Side-chain substitutions in an antibody against a Pseudoalteromonas HPt domain

The antibody covered a mostly helical surface on an HPt domain-containing protein from Pseudoalteromonas. This surface combined serines and an asparagine with a few hydrophobic side chains and several charged ones, including a lysine, a glutamate and two arginines.

Target sequence: MESNNAQLTRLNQQTLIDLIGEDLPTIAKFQRDFVTQAESSCKLFLSAYSNAAYPELKEHAHFLKTSARAIGAERCSEYLAQLEEAALSADRQHCRSLLINIAQEVKALNALIN

Starting antibody Fv: VH: QVQLQESGPGLVKPSETLSLTCTVSGFSISDSAWHWVRQAPGKGLEWLGVILSSGKTYYNTPFTSRLTISVDTSKNQFSLKLSSVTAADTAVYYCARVFLDYLLHWGQGTLVTVSS VL: EIVLTQSPDFQSVTPKEKVTITCRASQSVSDDLHWYQQKPDQSPKLLIKHASTLHSGIPSRFSGSGSGTDFTLTINSLEAEDAATYYCQQTEQEPLTFGQGTKLEIK

Predicted starting complex, target first:
């Protein structure tokens, strides 16, 4: 499942264009806002994971996933979908590996956008 | 360098509320989960509870009715209140920061004695 | 709740000996088992995380093994400074729990 993520687009620029048109300053702002939200969400993920708080972990993952889809962060969205599923099944080792992957993906998105 | 320091009264009367503060330096309190652990004299470690970065709290079962953990972000502190104490609550109290799921940074501990 | 039972409770040991401490969980904790050392009048210190990963700065004479329900902390050549109480902790599920401790003293 995780082996297929490398084939997804890190950031699909067409997604926001389709949503709001070719307003490049606004698109750039949404991308920066997503990176800020994602960085905060990763702290929430780690905090929930640390105490096996799977309902909270699932909820946080779902919330960021919605934003990731909206801006075209397809790899990030797929990792978050998998994190939702791993949290729902209390698959703790899979949650831990996904948290690492998501943190790396958010770092890569930050470098791409900023 | 992350550092944690417990503070509060070392002596508390039975039936009163034990109140401790952990002051955190070198790390933003909003960016982690924070634990309280205690150790009665000559005994083992007992997990009391945690406050997550979301503000949500989880308490060990025996303490759910008596324990409150809270955060003051403006002072970079988190605190413990344990109500209706007895001599059984005499212990060294530690605050700790978790990384992933292990307690990585510990305060030096503070002894609280519950006595008349 | 998951009960962690350590063995032995106490051991008097000679320097340079190999020491083995066990921790048994009442149900599987996968690899979510950590070891702490506590010297007299000090805070606990992390030794080993996730059953077998040595924490940075911890001497290589310490090692951990196991998964599921049976875990072992090994000190391959005991040093005098290793006289301490050792605790296992599980973080597989809430509430987080510690073993009762194993105290090592030097003969």
């Amino acid at each position: 499942m995780e082996s297929n993520n490398a084939q997804l687009t890190r950031l699909n620029q067409q997604t926001l264009i389709d949503l709001i048109g070719e307003d490049l300053p606004t698109i750039a702002k949404f991308q920066r806002d997503f990176v800020t939200q994602a960085e905060s969400s990763c702290k929430l993920f780690l905090s929930a994971y640390s105490n096996a708080a799977y309902p909270e972990l699932k909820e946080h993952a779902h919330f960021l996933k919605t934003s990731a889809r909206a801006i075209g962060a397809e790899r990030c969205s797929e990792y978050l979908a998998q994190l939702e599923e791993a949290a729902l099944s209390a698959d703790r080792q899979h949650c831990r590996s996904l948290l690492i992957n998501i943190a790396q993906e958010v770092k890569a998105l930050n470098a791409l956008i900023n | 360098q992350v550092q944690l320091q417990e503070s509060g009264p070392g002596l508390v009367k039975p039936s009163e509320t034990l109140s401790l503060t952990c002051t955190v330096s070198g790390f933003s309190i909003s960016d982690s989960a924070w634990h309280w652990v205690r150790q009665a004299p000559g005994k083992g470690l007992e997990w009391l509870g945690v406050i997550l970065s979301s503000g949500k709290t989880y308490y060990n079962t025996p303490f759910t009715s008596r324990l409150t953990i809270s955060v003051d972000t403006s002072k970079n502190q988190f605190s413990l209140k344990l109500s209706s104490v007895t001599a059984a609550d005499t212990a060294v109290y530690y605050c700790a920061r978790v990384f992933l799921d292990y307690l990585l940074h510990w305060g030096q501990g503070t002894l609280v004695t519950v006595s008349s | 709740e998951i009960v962690l039972t350590q063995s032995p409770d106490f051991q008097s040991v000679t320097p340079k000996e190999k020491v083995t401490i066990t921790c048994r969980a009442s149900q599987s904790v996968s690899d979510d088992l950590h070891w702490y050392q506590q010297k007299p009048d000090q805070s606990p210190k992390l030794l080993i995380k996730h059953a077998s990963t040595l924490h940075s700065g911890i001497p290589s004479r310490f090692s951990g093994s196991g998964s599921g329900t049976d875990f072992t902390l090994t000190i391959n050549s005991l040093e005098a400074e290793d006289a301490a109480t050792y605790y296992c902790q599980q973080t597989e599920q809430e509430p987080l729990t510690f073993g009762q401790g194993t105290k090592l003293e030097i003969k």

All structures and binding effects described here were predicted by computation, and none was measured. Residues are numbered sequentially along each chain, without an antibody numbering scheme.

At the start, heavy-chain Asp31 paired with target Lys43, while CDR-H2 lay over target Ser47, Asn51, Ala53 and Glu56. CDR-H3 met target Tyr49, Ser50 and Arg92, and the light chain engaged target Arg92, Gln93 and Arg96. Each mutant was made from, and compared with, the best design so far.

Mutant 1. Changing heavy-chain His35 to Asn and Tyr58 to Trp caused a large predicted loss. The tyrosine had rested against target Asn51 and Ala53, while the histidine only grazed Asn51. The mutant could not be placed reliably on the target. The bulkier indole may have fitted poorly, but either substitution could have been responsible.

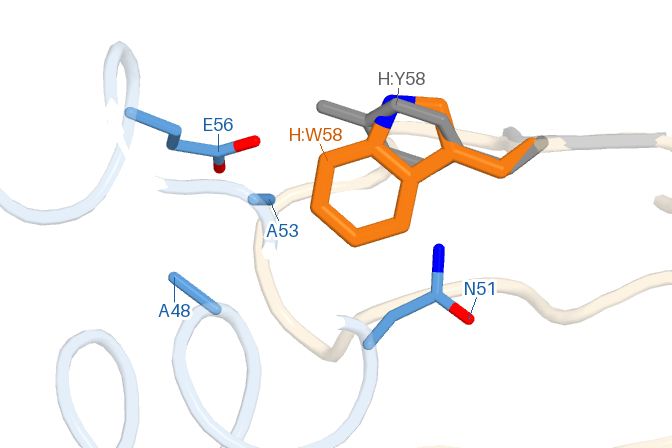
Heavy-chain Tyr58 to Trp is overlaid on the earlier pose near target Ala48, Asn51, Ala53 and Glu56, with the old side chain gray, the new one orange and target residues blue. Only one of the repeated predictions is pictured each time, with dashes for its possible hydrogen bonds; a bond that most other predictions lack is treated as absent in the text.

Mutant 2. With heavy-chain Leu100 to Ile and light-chain Glu92 to Leu, predicted affinity decreased sharply. Both original residues had touched the target only lightly, and the new binding geometry was uncertain, so the contacts did not explain the loss.

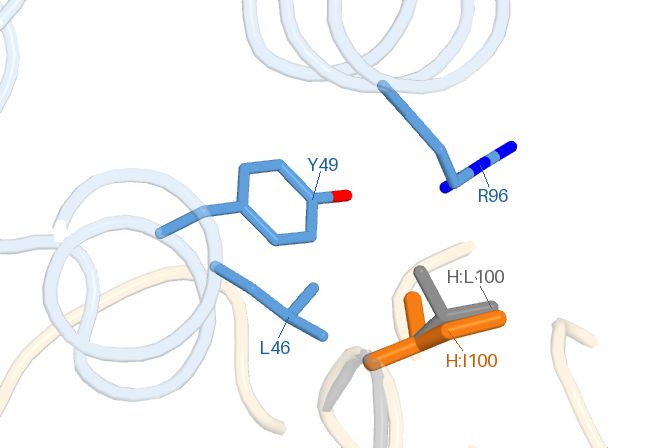
Heavy-chain Leu100 to Ile is shown with target Leu46, Tyr49 and Arg96.

Mutant 3. Heavy-chain Tyr58 to Leu and Leu100 to Val made the modelled interaction much weaker. No dependable complex emerged. Removing the aromatic ring from target Asn51 and Ala53 may have cost packing, as may shortening the side chain near target Leu46 and Tyr49.

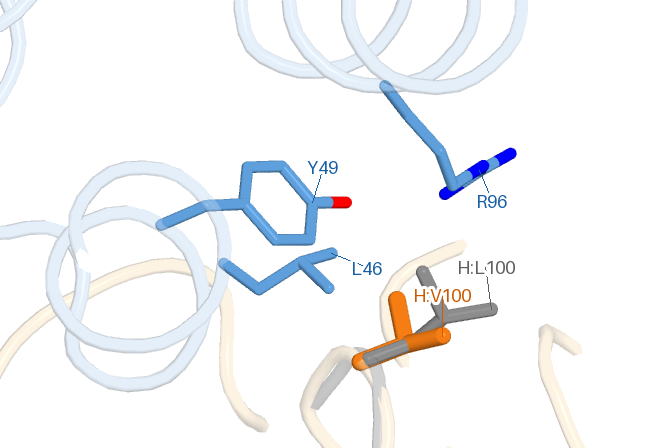
Heavy-chain Leu100 to Val is overlaid on the earlier pose beside target Leu46, Tyr49 and Arg96.

Mutant 4. Heavy-chain Ser54 to Lys with light-chain Gln93 to Phe produced a large predicted loss. The serine had hydrogen-bonded to target Glu56, and the glutamine had brushed target Ala52. Lysine can pair with glutamate but may have been too long here; the mutant's placement was too uncertain to tell.

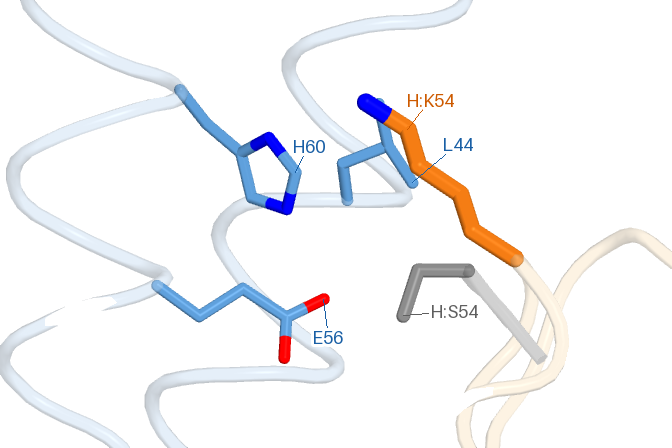
Heavy-chain Ser54 to Lys is overlaid on the earlier pose near target Leu44, Glu56 and His60.

Mutant 5. Heavy-chain Ser54 to Asp and light-chain Glu92 to Tyr left predicted affinity about the same. The aspartate hydrogen-bonded to target His60 in place of Glu56, perhaps an even exchange. The tyrosine stayed marginal, and heavy-chain Ala33 lost its packing against target Ser47. The starting design was retained.

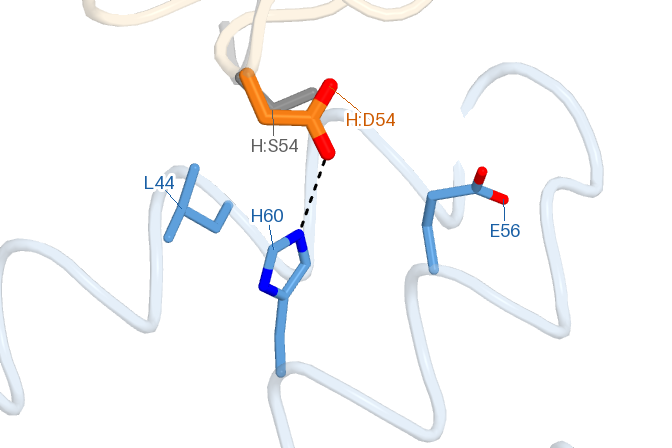
Heavy-chain Ser54 to Asp appears with target Leu44, Glu56 and His60.

Mutant 6. Heavy-chain Leu100 to Met with light-chain Glu92 to Tyr gave a predicted gain, and both were carried forward. Where leucine had only skimmed the surface, methionine packed against target Leu46 and Arg96, plausibly because its flexible, unbranched chain reached farther. The tyrosine again made little contact, although its contribution was not isolated.

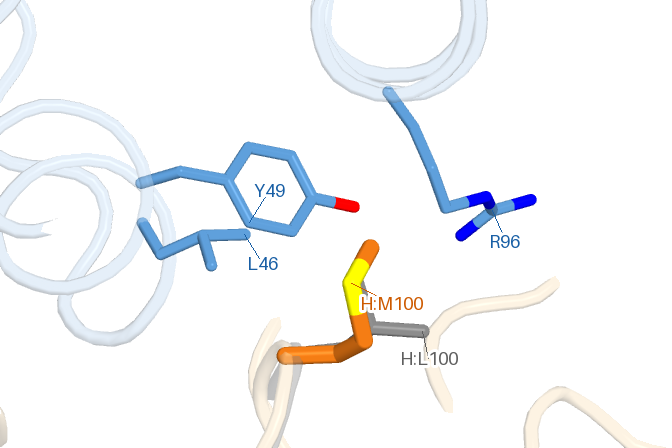
Heavy-chain Leu100 to Met is shown beside target Leu46, Tyr49 and Arg96.

Mutant 7. After heavy-chain Lys56 to Arg and light-chain Pro95 to His, the modelled interaction got stronger, and this became the best design so far. Arginine preserved the salt bridge to target Glu56. The histidine made no lasting target contact, but neighbouring light-chain Glu94 gained packing and a backbone hydrogen bond with target Asn51. Removing proline may have let CDR-L3 settle differently.

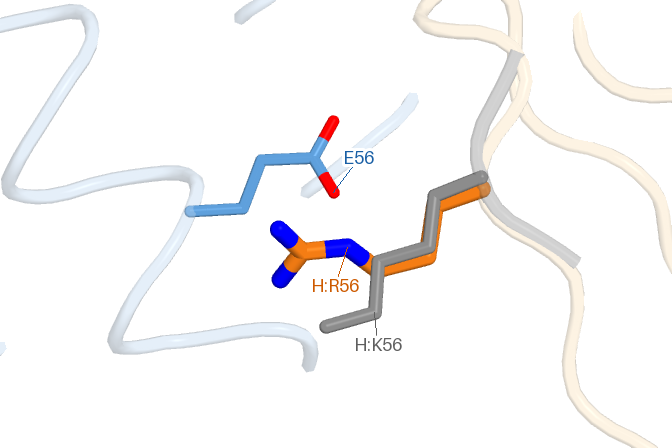
Heavy-chain Lys56 to Arg appears with target Glu56.

Mutant 8. Heavy-chain Asp31 to Gln and Val98 to Ser greatly decreased predicted affinity. The substitutions removed the charge that had paired with target Lys43 and the nonpolar group that had rested on target Ser50. Either could have mattered, and no reliable complex was available to inspect.

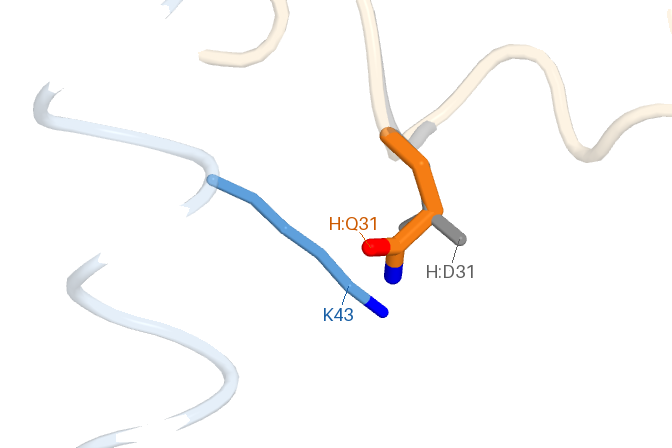
Heavy-chain Asp31 to Gln is overlaid on the earlier pose beside target Lys43.

Mutant 9. Light-chain Asp31 to Tyr and Tyr92 to Phe led to a large predicted loss. The aspartate's salt bridge to target Arg96 and hydrogen bond to target Gln93 disappeared, as did the hydrogen bond from light-chain His50 to that arginine. Phenylalanine remained peripheral, so disruption of this polar network seemed the likelier cause.

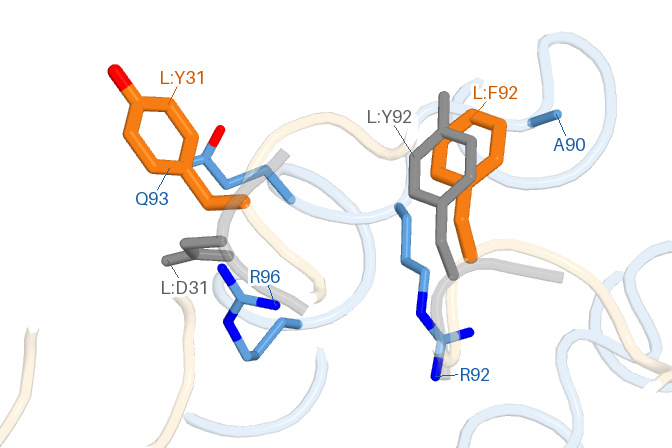
Light-chain Asp31 to Tyr and Tyr92 to Phe are shown with target Ala90, Arg92, Gln93 and Arg96.

Mutant 10. With heavy-chain Ala33 to Ser and light-chain Tyr92 to Gln, the modelled interaction got weaker. The serine added a hydrogen bond to target Ser47, while the glutamine hardly touched the target. Target Asn51 gained packing from heavy-chain Leu52 but lost it from light-chain Glu94. These contacts offered no clear explanation.

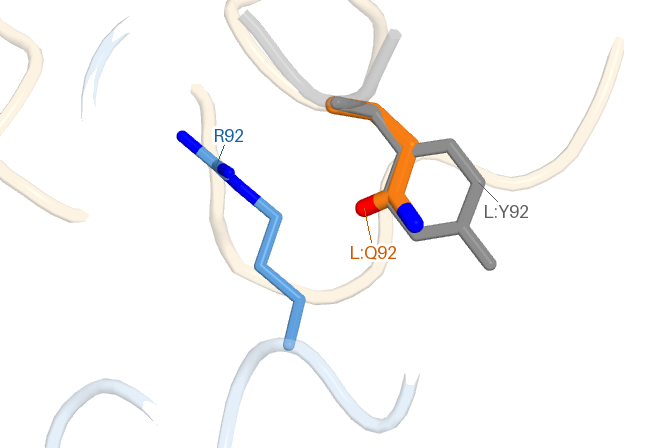
Light-chain Tyr92 to Gln appears beside target Arg92.

Mutant 11. Heavy-chain Asp31 to Phe and light-chain Glu94 to Ile decreased predicted affinity steeply. Phenylalanine could not replace the salt bridge to target Lys43, and isoleucine put a hydrophobic group where glutamate had met target Asn51. Both were plausible costs, though the mutant had no trustworthy placement.

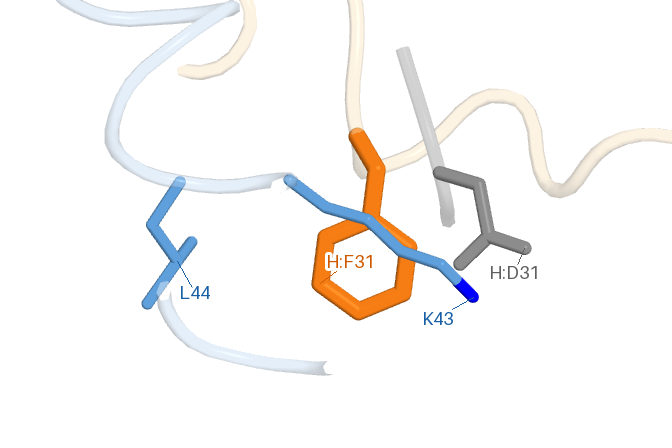
Heavy-chain Asp31 to Phe is shown with target Lys43 and Leu44.

Mutant 12. Heavy-chain Leu52 to His and Met100 to Phe made the modelled interaction far weaker. The leucine had made only glancing contacts, whereas the methionine had fitted against target Leu46 and Arg96. A rigid ring may not have matched that fit, but the binding geometry was unresolved.

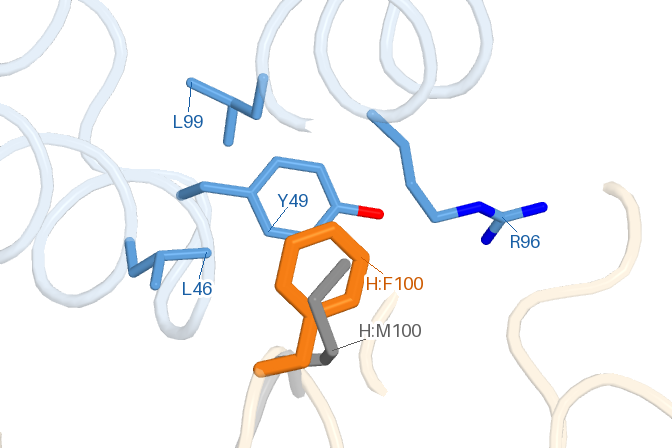
Heavy-chain Met100 to Phe is overlaid on the earlier pose near target Leu46, Tyr49, Arg96 and Leu99.

Mutant 13. Light-chain Gln93 to Arg and Leu96 to Lys increased predicted affinity, and both were kept. Leucine had scarcely reached target Asn51; lysine packed against it and hydrogen-bonded to both it and the backbone of target Ser50. A long hydrogen-bond donor appeared to suit this polar site, while the arginine merely brushed target Ala52. Heavy-chain Leu52 and Met100 gained packing on target Asn51 and Tyr49, respectively, and heavy-chain Tyr58 lost its packing on target Ala53.

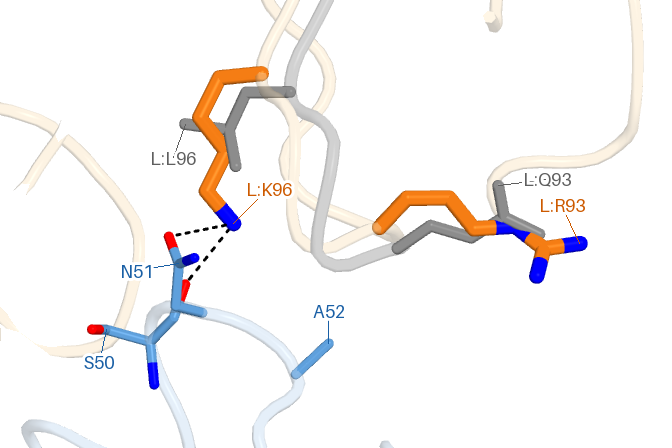
Light-chain Leu96 to Lys and Gln93 to Arg appear with target Ser50, Asn51 and Ala52.

Mutant 14. Heavy-chain Val50 to Leu and Leu52 to Ser brought a large predicted loss. The new leucine took over packing against target Asn51, but heavy-chain Ser53 and Ser54 lost their hydrogen bonds to target Ser47 and Glu56. CDR-H2 may have shifted, at a cost that new contacts elsewhere did not repay.

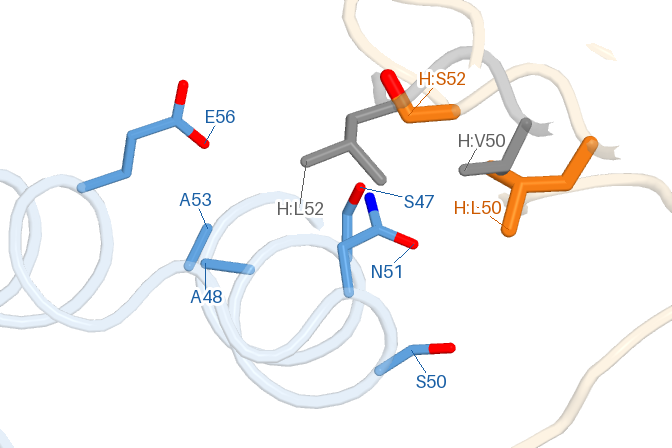
Heavy-chain Val50 to Leu and Leu52 to Ser are shown with target Ser47, Ala48, Ser50, Asn51, Ala53 and Glu56.

Mutant 15. With heavy-chain Asp31 to Glu and light-chain Lys96 to Leu, predicted affinity fell sharply. Glutamate maintained the salt bridge to target Lys43, whereas leucine gave up the hydrogen bonds to target Ser50 and Asn51. This pointed to the missing lysine, without excluding a cost from the longer acid.

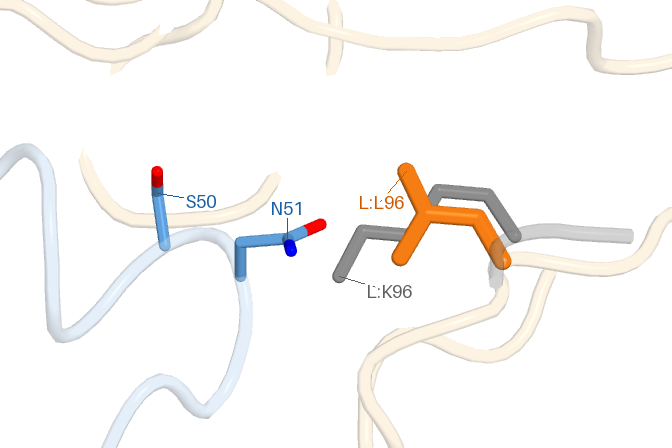
Light-chain Lys96 to Leu appears beside target Ser50 and Asn51.

Mutant 16. Heavy-chain Tyr58 to Phe and light-chain Lys96 to Pro weakened the modelled interaction. Phenylalanine kept the packing on target Asn51 and also reached Ala53. Proline could not donate the lysine's hydrogen bonds, which probably contributed to the loss.

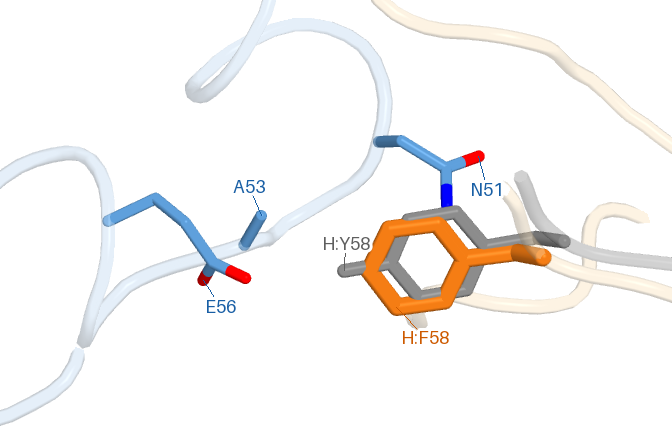
Heavy-chain Tyr58 to Phe is shown with target Asn51, Ala53 and Glu56.

Mutant 13 was the best design overall, with a confidently modelled interface and a large predicted gain over the start. It carried heavy-chain Lys56 to Arg and Leu100 to Met, together with light-chain Glu92 to Tyr, Gln93 to Arg, Pro95 to His and Leu96 to Lys.

Final sequence: VH: QVQLQESGPGLVKPSETLSLTCTVSGFSISDSAWHWVRQAPGKGLEWLGVILSSGRTYYNTPFTSRLTISVDTSKNQFSLKLSSVTAADTAVYYCARVFMDYLLHWGQGTLVTVSS VL: EIVLTQSPDFQSVTPKEKVTITCRASQSVSDDLHWYQQKPDQSPKLLIKHASTLHSGIPSRFSGSGSGTDFTLTINSLEAEDAATYYCQQTYREHKTFGQGTKLEIK

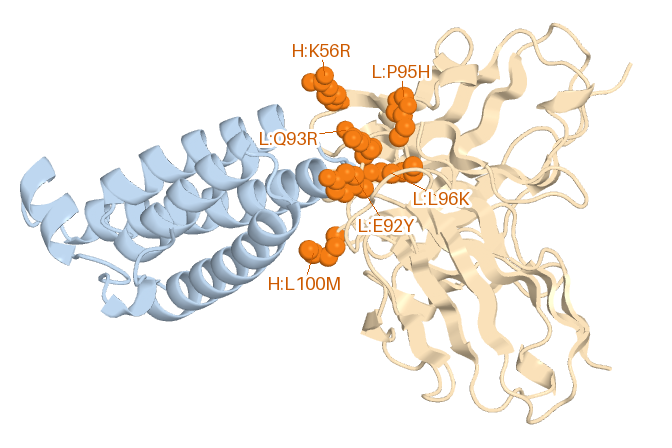
The final complex shows the target in pale blue and the antibody in pale orange, with side chains that differ from the start as orange spheres.

The predictions favored acids opposite the target's basic residues: heavy-chain Asp31 at target Lys43, and heavy-chain Asp101 with light-chain Asp31 and Asp32 around target Arg92 and Arg96. They also favored flexible methionine at heavy-chain position 100, against target Leu46, Tyr49 and Arg96, and lysine at light-chain position 96, donating hydrogen bonds to target Ser50 and Asn51. In the heavy chain, small polar Ser53 and Ser54 bonded to target Ser47 and Glu56, while Leu52 and aromatic Tyr58 covered target Asn51.

The predictions disfavored mutants that removed the charge from either chain's Asp31, replaced light-chain Lys96 or heavy-chain Leu52 or Tyr58, or put a beta-branched or aromatic residue at heavy-chain position 100. Because substitutions were made in pairs, each preference for a single position remained an inference.